Editing an antibody Fv against a Nonomuraea cupredoxin domain

The binder covers a patch of the target made of a short helix, nearby loops and the adjoining strands. The target is a cupredoxin domain-containing protein from an unclassified Nonomuraea, and the binder is an antibody Fv with a heavy chain (VH) and a light chain (VL). All structures and effects on binding described here are computed predictions, not laboratory measurements.

Target sequence: MINVTVNEFSFVIAKRDLAAGTYTFMIDNVGSAPHAMALEGPAVGTQQSDVVDGGKQTEWTVTLQAGTYEVWCPVGNHRAQGMETTLTVK

Starting design: VH: QVQLLQGGAGLLKPSETLSLTCAVYGGFSSLDSLSWIRQPPGKGLEWIGEIHTVGYKVYNPSLESRISISVDTSKNQVFLRVRFVTAADTAVYFCSGMKLRLRRLTLKDIWGQGTMVTVSS VL: DIVMTQSPLSLPVTPGEPASISCRSSQSLVNRKGNNLLVWYLQKPGQAPHLLIYLASNRASGVPGRFSGSGSGTDFTLKISRVEVEDVGVYYCMQLLSDVRTFGQGTKLEIK

This is the structural model for those sequences.
């Protein structure tokens, strides 16, 4: 139950101090373009949410092990525009 | 390690549908996107379109009405279809996979071997 | 579409001499973070293209140090400090800023 706000071209992740466990990300697209959230960690291949149209929301449940994750938007050129961040799980 | 292997038939008659495959060893999810690029004999590269891991697709506007790109994630295969081919579609067709990590300043870029497609007159 | 224009289109060179290839885009290739989203490829005869330079100036793995990329915005240059026979092929720039990828016309480098 972690709020994630997305727009062109950023993530705002409400809680970044995470322990290993299962989380539901509430992804709120406040932009106009479609967005999604992708994660990749050292022990886990890429996982990704559904695409969220502008003004819409989705829930995405993932199980996270300890490690540093790359987080990005996998839609179109959004990663190239700079839509990426990291998330550390302890 | 990601590798791309291309398949599909190389000789077509006008008005037929071109169908090509690109097998992604290492898994499509290890990339951000896969593109199709073609090169007519003696000419430059023309980008046809791409598909992203979330299924988002982008096509070259000049070809959009005739192009379809799809993926079978269970087989890690990406497909190109070009409908109503003519002699102008004669080219070598490449698939190319890409993953850009902008914060890390790295680009993974890998190409298939190419498939020669000839459309008879 | 972002139009990519290369010059020259044909580049005969004597081995050991420098070479320079220009690529100009119809609009700026700088993203919101200040990165120049331009790549350079080399296509050797009978092969698929392979990456030389990415983000305008970063050398890809295994690419010899004689290759360098520079420029920003709309004007980019690929330089080879001393051309070797193995450098023969067609050089392409490509932009990554737009969803619709576009290539330059290609520059054919040949040995005189």
């Amino acid at each position: 139950m972690i709020n994630v706000t997305v727009n062109e071209f950023s993530f705002v992740i409400a809680k970044r101090d995470l322990a290993a466990g299962t989380y539901t990300f509430m992804i709120d697209n406040v932009g106009s373009a479609p967005h999604a959230m992708a994660l990749e960690g050292p022990a886990v291949g890429t996982q990704q949410s559904d695409v969220v149209d502008g003004g819409k929301q989705t829930e995405w449940t993932v199980t996270l092990q300890a490690g540093t994750y790359e987080v990005w938007c996998p839609v179109g050129n959004h990663r190239a525009q700079g839509m990426e961040t990291t998330l550390t799980v302890k | 390690q990601v590798q791309l292997l291309q398949g599909g038939a190389g000789l077509l008659k006008p008005s037929e549908t071109l169908s090509l495959t690109c097998a992604v060893y290492g898994g499509f999810s290890s990339l951000d996107s896969l593109s199709w690029i073609r090169q007519p004999p003696g000419k430059g590269l023309e980008w046809i379109g791409e598909i992203h891991t979330v299924g988002y697709k982008v096509y070259n506007p000049s070809l959009e009405s005739r192009i379809s790109i799809s993926v079978d994630t269970s087989k890690n295969q990406v497909f190109l279809r070009v409908r109503f081919v003519t002699a102008a579609d004669t080219a070598v067709y490449f698939c190319s996979g890409m993953k850009l990590r902008l914060r890390r300043l790295t680009l993974k870029d890998i190409w298939g071997q190419g498939t020669m497609v000839t459309v008879s007159s | 579409d972002i139009v990519m224009t290369q010059s020259p289109l044909s580049l005969p060179v004597t081995p050991g001499e420098p070479a320079s290839i220009s690529c100009r885009s119809s609009q700026s290739l700088v993203n919101r973070k200040g990165n120049n989203l331009l790549v350079w490829y080399l296509q050797k005869p009978g092969q698929a293209p392979h990456l030389l330079i990415y983000l305008a100036s970063n050398r890809a793995s295994g690419v010899p140090g004689r290759f360098s990329g520079s420029g920003s915005g709309t004007d980019f240059t690929l330089k080879i400090s001393r051309v070797e026979v193995e450098d023969v092929g067609v050089y392409y720039c490509m932009q990554l800023l737009s969803d619709v990828r576009t290539f330059g016309q290609g520059t054919k480098l040949e040995i005189k």

Residues are numbered sequentially along each chain, not by an antibody scheme. Each candidate is made from, and compared with, the parent sequence, meaning the best design so far.

1. What does VL Arg32Leu do in CDR-L1? Prediction: The candidate ranks level with the parent sequence and is not kept. Leucine rests against target Phe9, as arginine does. Elsewhere, the VL Leu97 backbone gains a hydrogen bond to target Gln81, and VH Lys99 loses its packing with target Trp72. A positive charge appears unnecessary at this position.

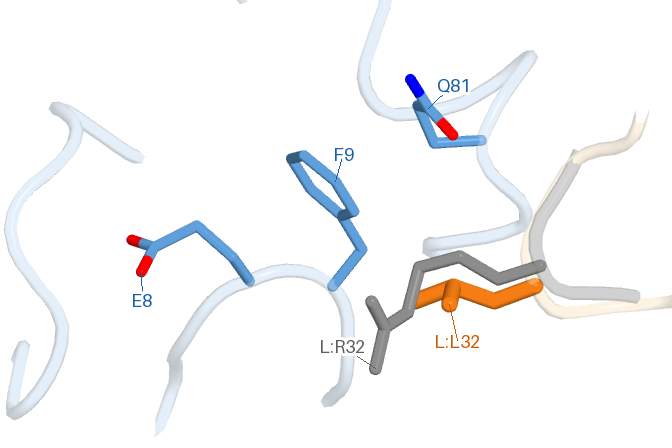
VL Arg32Leu beside target Glu8, Phe9 and Gln81, with the old side chain gray, the new one orange and target residues blue. Here and below, any dashes link polar atoms that lie close in one sampled model; the text follows the consensus of the predictions, so the two can differ.

2. How does VH Val54Thr fare in CDR-H2? Prediction: It ranks lower, so valine stays. Valine nestles among target Gln48, Val51, Pro74 and Val75, whereas threonine keeps only Pro74. VH Thr53 also loses its hydrogen bonding to target Gln48, and VH Lys99 its salt bridge to target Glu40. Valine and threonine are similar in size, which suggests that the hydroxyl is a poor match for this largely nonpolar patch.

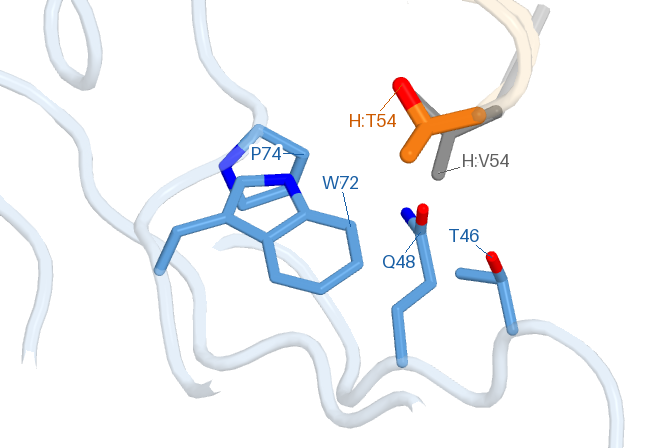
VH Val54Thr with target Thr46, Gln48, Trp72 and Pro74, the old binder laid onto the new pose.

3. What follows from VH Arg103Asp in CDR-H3? Prediction: The candidate scores far below the parent sequence and is dropped. Arginine lies along target Glu84 and Thr85, its backbone hydrogen-bonded to Glu84. With aspartate, the binder cannot be placed reliably, so its contacts are unknown. A short acidic side chain may be repelled by target Glu84 and Glu70.

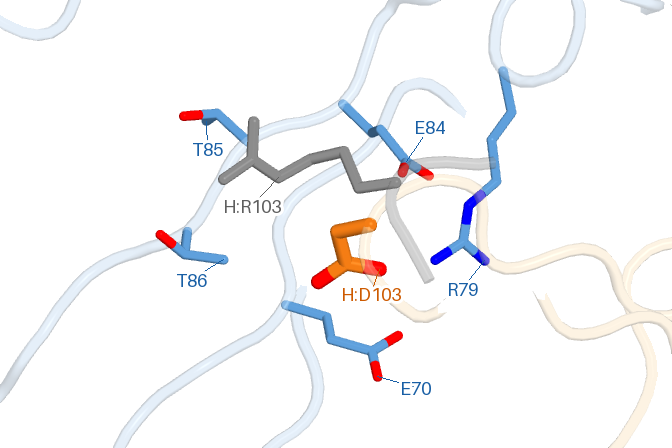
VH Arg103Asp with target Glu70, Arg79, Glu84, Thr85 and Thr86.

4. How does VL Arg32Asn compare in CDR-L1? Prediction: It ranks higher and becomes the parent sequence. Packing against target Phe9 gives way to hydrogen bonds from asparagine's backbone and side chain to the backbone of target Gln81. VL Leu97 gains packing and a backbone hydrogen bond with that glutamine, while VH Lys99, VH Arg104 and VL Lys33 lose some packing. Since leucine at position 32 changes little, the short amide's ability to bond to the target backbone is a likely advantage.

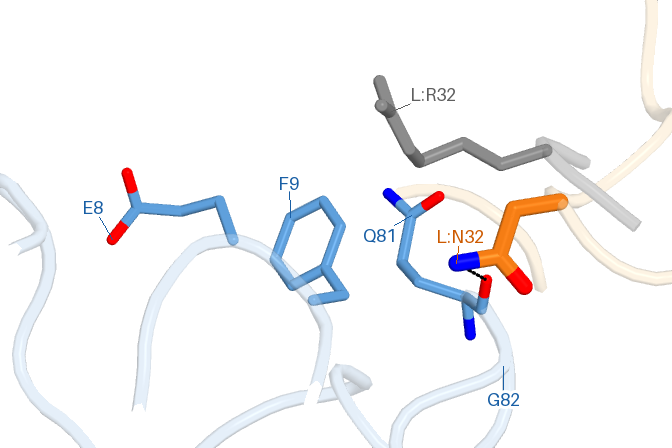
VL Arg32Asn with target Glu8, Phe9, Gln81 and Gly82.

5. What is the effect of VL Leu96Thr in CDR-L3? Prediction: The candidate is a poorer predicted binder, and leucine remains. Leucine's backbone forms a hydrogen bond to target Asn77, while threonine only grazes target Asn77 and Ala80. Because the lost bond belongs to the main chain, the leucine side chain may matter by holding the loop in position.

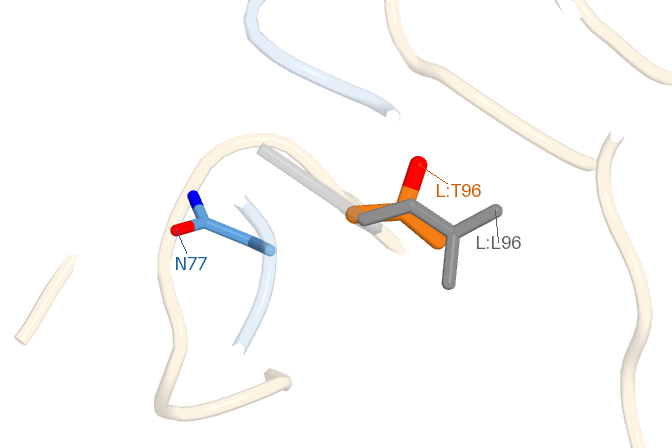
VL Leu96Thr with target Asn77.

6. Where does VH His52Phe, in CDR-H2, rank? Prediction: It scores above the parent sequence and is carried forward. Histidine sits against target Gly76 and hydrogen-bonds to its backbone, and phenylalanine keeps the packing without the bond. Glycine leaves the main chain exposed, so a larger, nonpolar ring may cover it well enough to outweigh that loss.

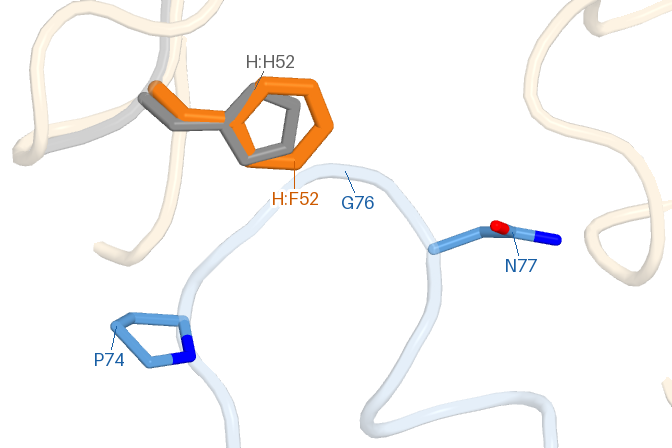
VH His52Phe with target Pro74, Gly76 and Asn77.

7. What happens with VH Tyr56Leu in the same loop? Prediction: The candidate ranks far lower and is set aside. Tyrosine spans target Val75 and Gly76, but leucine reaches only Val75. A backbone hydrogen bond gained between VH Leu102 and target Glu84 does not compensate. This stretch of the target seems to suit a broad, flat ring better than a branched aliphatic group.

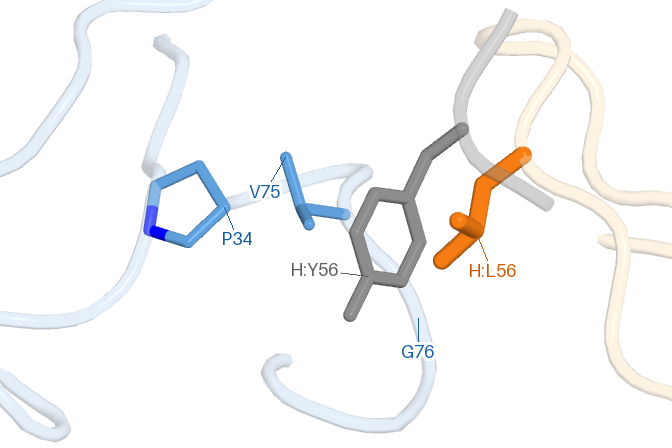
VH Tyr56Leu with target Pro34, Val75 and Gly76.

8. What does VH Arg101Ser do in CDR-H3? Prediction: It gives a better predicted binder, which becomes the parent sequence. Arginine's salt bridge to target Glu40 disappears, and serine merely brushes target Glu70, Arg79 and Glu84. Next door, VH Leu102 gains a backbone hydrogen bond to target Glu84. In the starting design, VH Arg101 lies near target Arg79, so relief of charge repulsion or crowding may be worth more than the salt bridge.

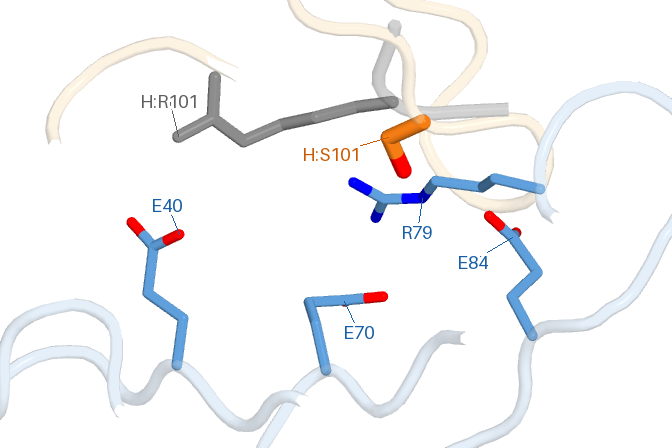
VH Arg101Ser with target Glu40, Glu70, Arg79 and Glu84.

9. How does VL Asn31Asp fare in CDR-L1? Prediction: It scores far below the parent sequence, and asparagine stays. Asparagine hydrogen-bonds to the backbone of target Ala80 and leans on target Gln81. The candidate yields no trustworthy arrangement of the complex. Aspartate has nearly the same shape but lacks the amide donor, and its charge would probably sit badly against backbone carbonyls at the end of the helix.

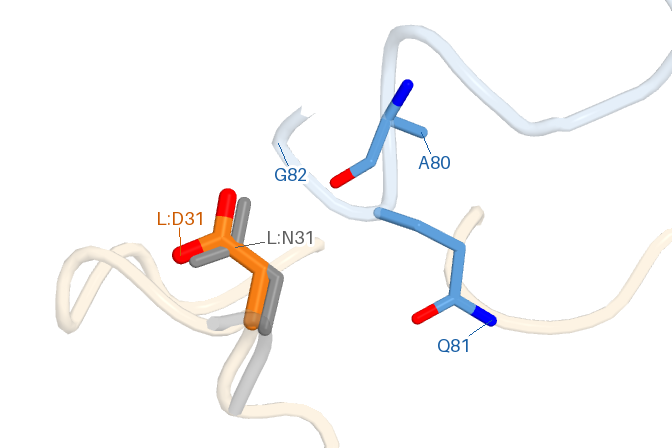
VL Asn31Asp with target Ala80, Gln81 and Gly82, the variant laid onto the earlier design's pose.

10. What comes of VH Thr53Ser in CDR-H2? Prediction: The ranking is about the same, and threonine is retained. Serine preserves the backbone and side-chain hydrogen bonding to target Gln48, and VH Leu102 picks up contact with target Gly82. Threonine's extra methyl group appears to contribute little.

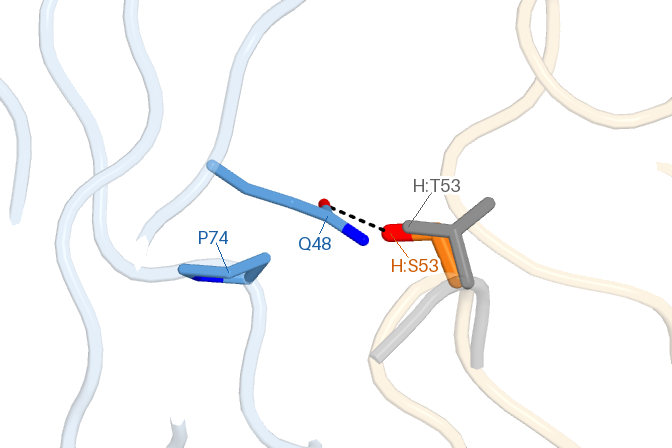
VH Thr53Ser with target Gln48 and Pro74.

11. How does VL Ser98Ile compare in CDR-L3? Prediction: It roughly ties with the parent sequence and is not adopted. Serine only skims target Asn77, whereas isoleucine's backbone hydrogen-bonds to it. The VL Leu96 backbone also gains a bond to that asparagine as VL Leu97 loses its own. The loop seems to redistribute its bonds without net benefit.

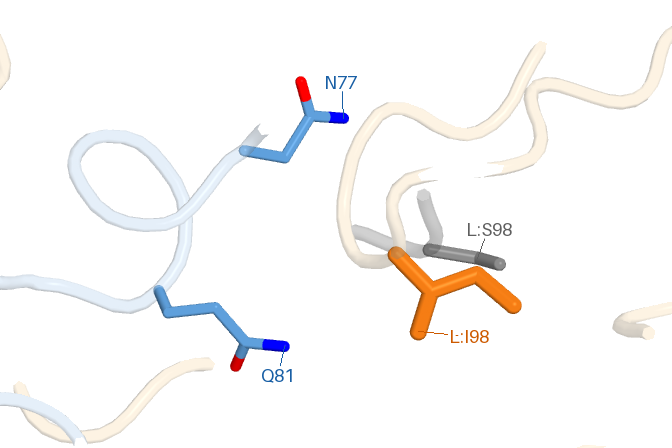
VL Ser98Ile with target Asn77 and Gln81.

12. What is the effect of VL Leu37Val in CDR-L1? Prediction: The candidate ranks higher and takes over as the parent sequence. Either side chain contacts target Ala80. With valine, VH Tyr56 reaches target Pro34, VH Leu102 meets target Gly82, and a backbone hydrogen bond to target Asn77 passes from VL Leu97 to VL Ser98. The shorter side chain may let the surrounding loops settle more closely on the target.

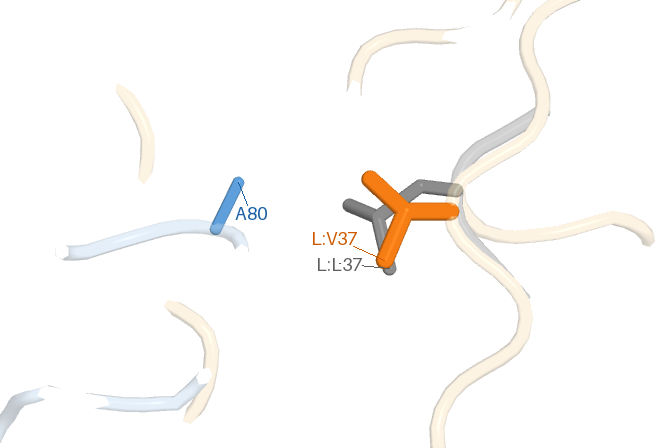
VL Leu37Val with target Ala80.

13. What happens with VL Ser98Pro in CDR-L3? Prediction: This is a poorer predicted binder, so serine stays. The backbone hydrogen bond to target Asn77 survives, but VH Tyr56 loses its packing with target Pro34, VL Val37 with target Ala80, and VL Asp99 with target Gly76. As isoleucine is tolerated here in an earlier parent sequence, proline's rigidity is a likelier cause than its bulk.

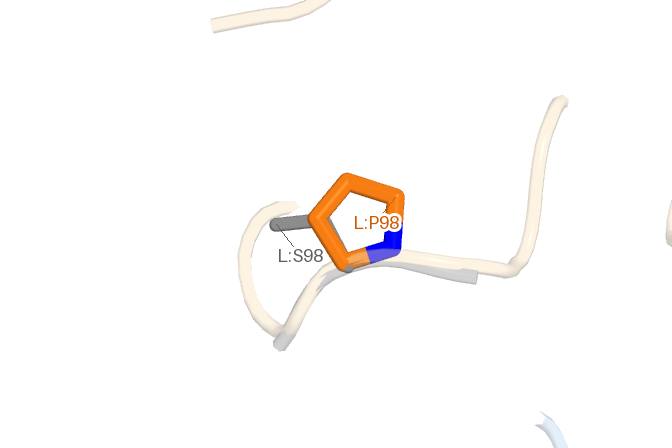
VL Ser98Pro, with no target residue close enough to be drawn.

14. Where does VH Ser101Gly, in CDR-H3, rank? Prediction: It comes out about even, leaving the parent sequence unchanged. Like serine, glycine makes only glancing contact with target Arg79 and Glu84, and it no longer brushes target Glu70. This suggests that the earlier gain comes from removing arginine rather than from adding a hydroxyl.

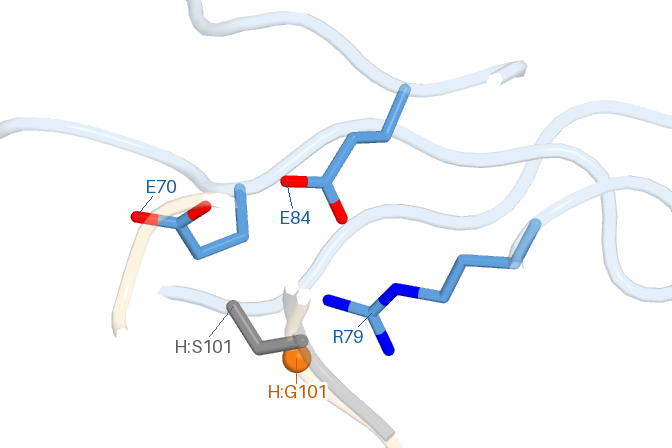
VH Ser101Gly with target Glu70, Arg79 and Glu84.

15. What does VL Lys33Arg do in CDR-L1? Prediction: It scores on a par with the parent sequence, and lysine remains. Arginine keeps lysine's hydrogen bond to the backbone of target Gly82, adds packing there and also bonds to the backbone of target Glu84. The contacts do not explain why these additions bring no gain.

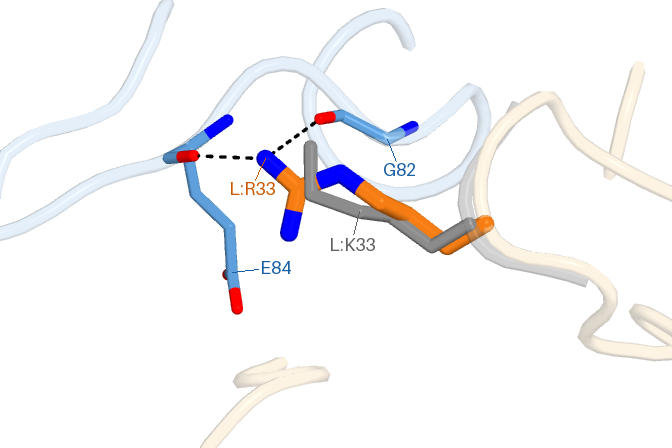
VL Lys33Arg with target Gly82 and Glu84.

16. How does VL Lys33Gln fare at the same site? Prediction: The ranking hardly moves, and the edit is not kept. Neutral glutamine preserves the hydrogen bond to the backbone of target Gly82 and also rests against that residue. Lysine, arginine and glutamine all offer a donor on a long side chain, so the charge appears dispensable.

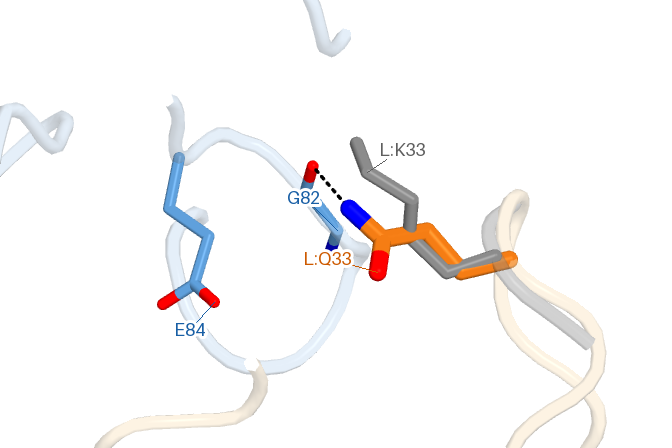
VL Lys33Gln with target Gly82 and Glu84.

17. What follows from VL Val37Trp in CDR-L1? Prediction: The candidate ranks far lower, and valine stays. Tryptophan extends the contact from target Ala80 to Arg79, but the salt bridge from VH Asp32 to that arginine breaks. VH Leu100 and Leu102 lose their packing with target Ala80 and Gly82, respectively. New contacts from VH Lys99 to target Thr46, and from VH Leu102 to target Glu70 and Arg79, do not make up the difference. The bulky ring probably disrupts the fit around the helix.

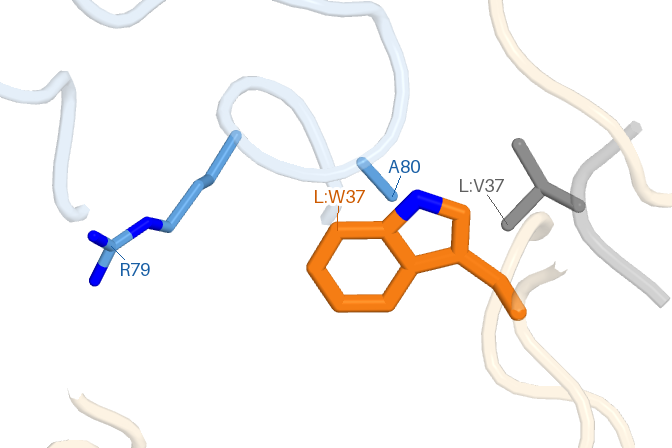
VL Val37Trp with target Arg79 and Ala80.

The best design overall is candidate 12, which carries VH His52Phe + VH Arg101Ser + VL Arg32Asn + VL Leu37Val. It ranks far higher than the starting design, and its interface is predicted with confidence.

Final design: VH: QVQLLQGGAGLLKPSETLSLTCAVYGGFSSLDSLSWIRQPPGKGLEWIGEIFTVGYKVYNPSLESRISISVDTSKNQVFLRVRFVTAADTAVYFCSGMKLSLRRLTLKDIWGQGTMVTVSS VL: DIVMTQSPLSLPVTPGEPASISCRSSQSLVNNKGNNVLVWYLQKPGQAPHLLIYLASNRASGVPGRFSGSGSGTDFTLKISRVEVEDVGVYYCMQLLSDVRTFGQGTKLEIK

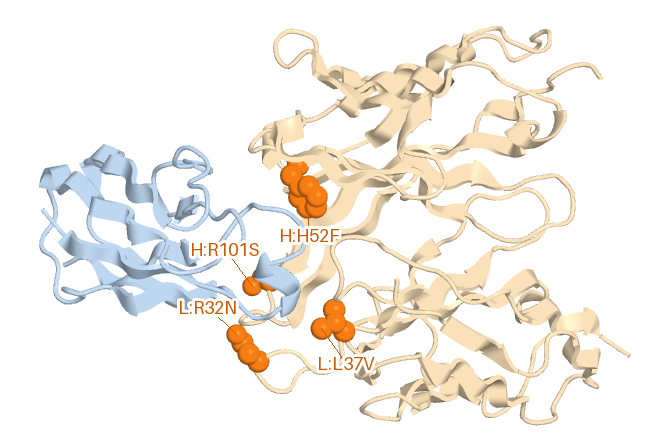
The whole final complex, with the target pale blue, the binder pale orange and the side chains that differ from the start as orange spheres.

What does this target want from a binder? Over target Pro74, Val75 and Gly76, the predictions favor nonpolar and aromatic cover from VH Phe52, Val54 and Tyr56. Beside them, either threonine or serine at VH 53 supplies a hydroxyl for target Gln48.

Around the target's helix, they favor neutral amides at VL 31 and 32 that bond to exposed backbone, and a compact nonpolar side chain at VL 37 against target Ala80. VL 33 accepts several long hydrogen-bond donors. CDR-L3 meets target Asn77 and Gln81 largely through its backbone, and does better with leucine than threonine at VL 96.

In CDR-H3, the predictions favor a small residue at VH 101 and retention of VH Arg103. The final model also pairs VH Asp32 with target Arg79, VH Lys99 with target Glu40, and VH Arg103 and Arg104 with target Glu70, while VH Leu100 and Leu102 cover target Ala80. Of these contacting residues, only VH Arg103 is tested by an edit.

The predictions argue against aspartate at VH 103 or VL 31, a polar replacement for VH Val54, loss of the ring at VH 56, proline at VL 98 and a bulky side chain at VL 37.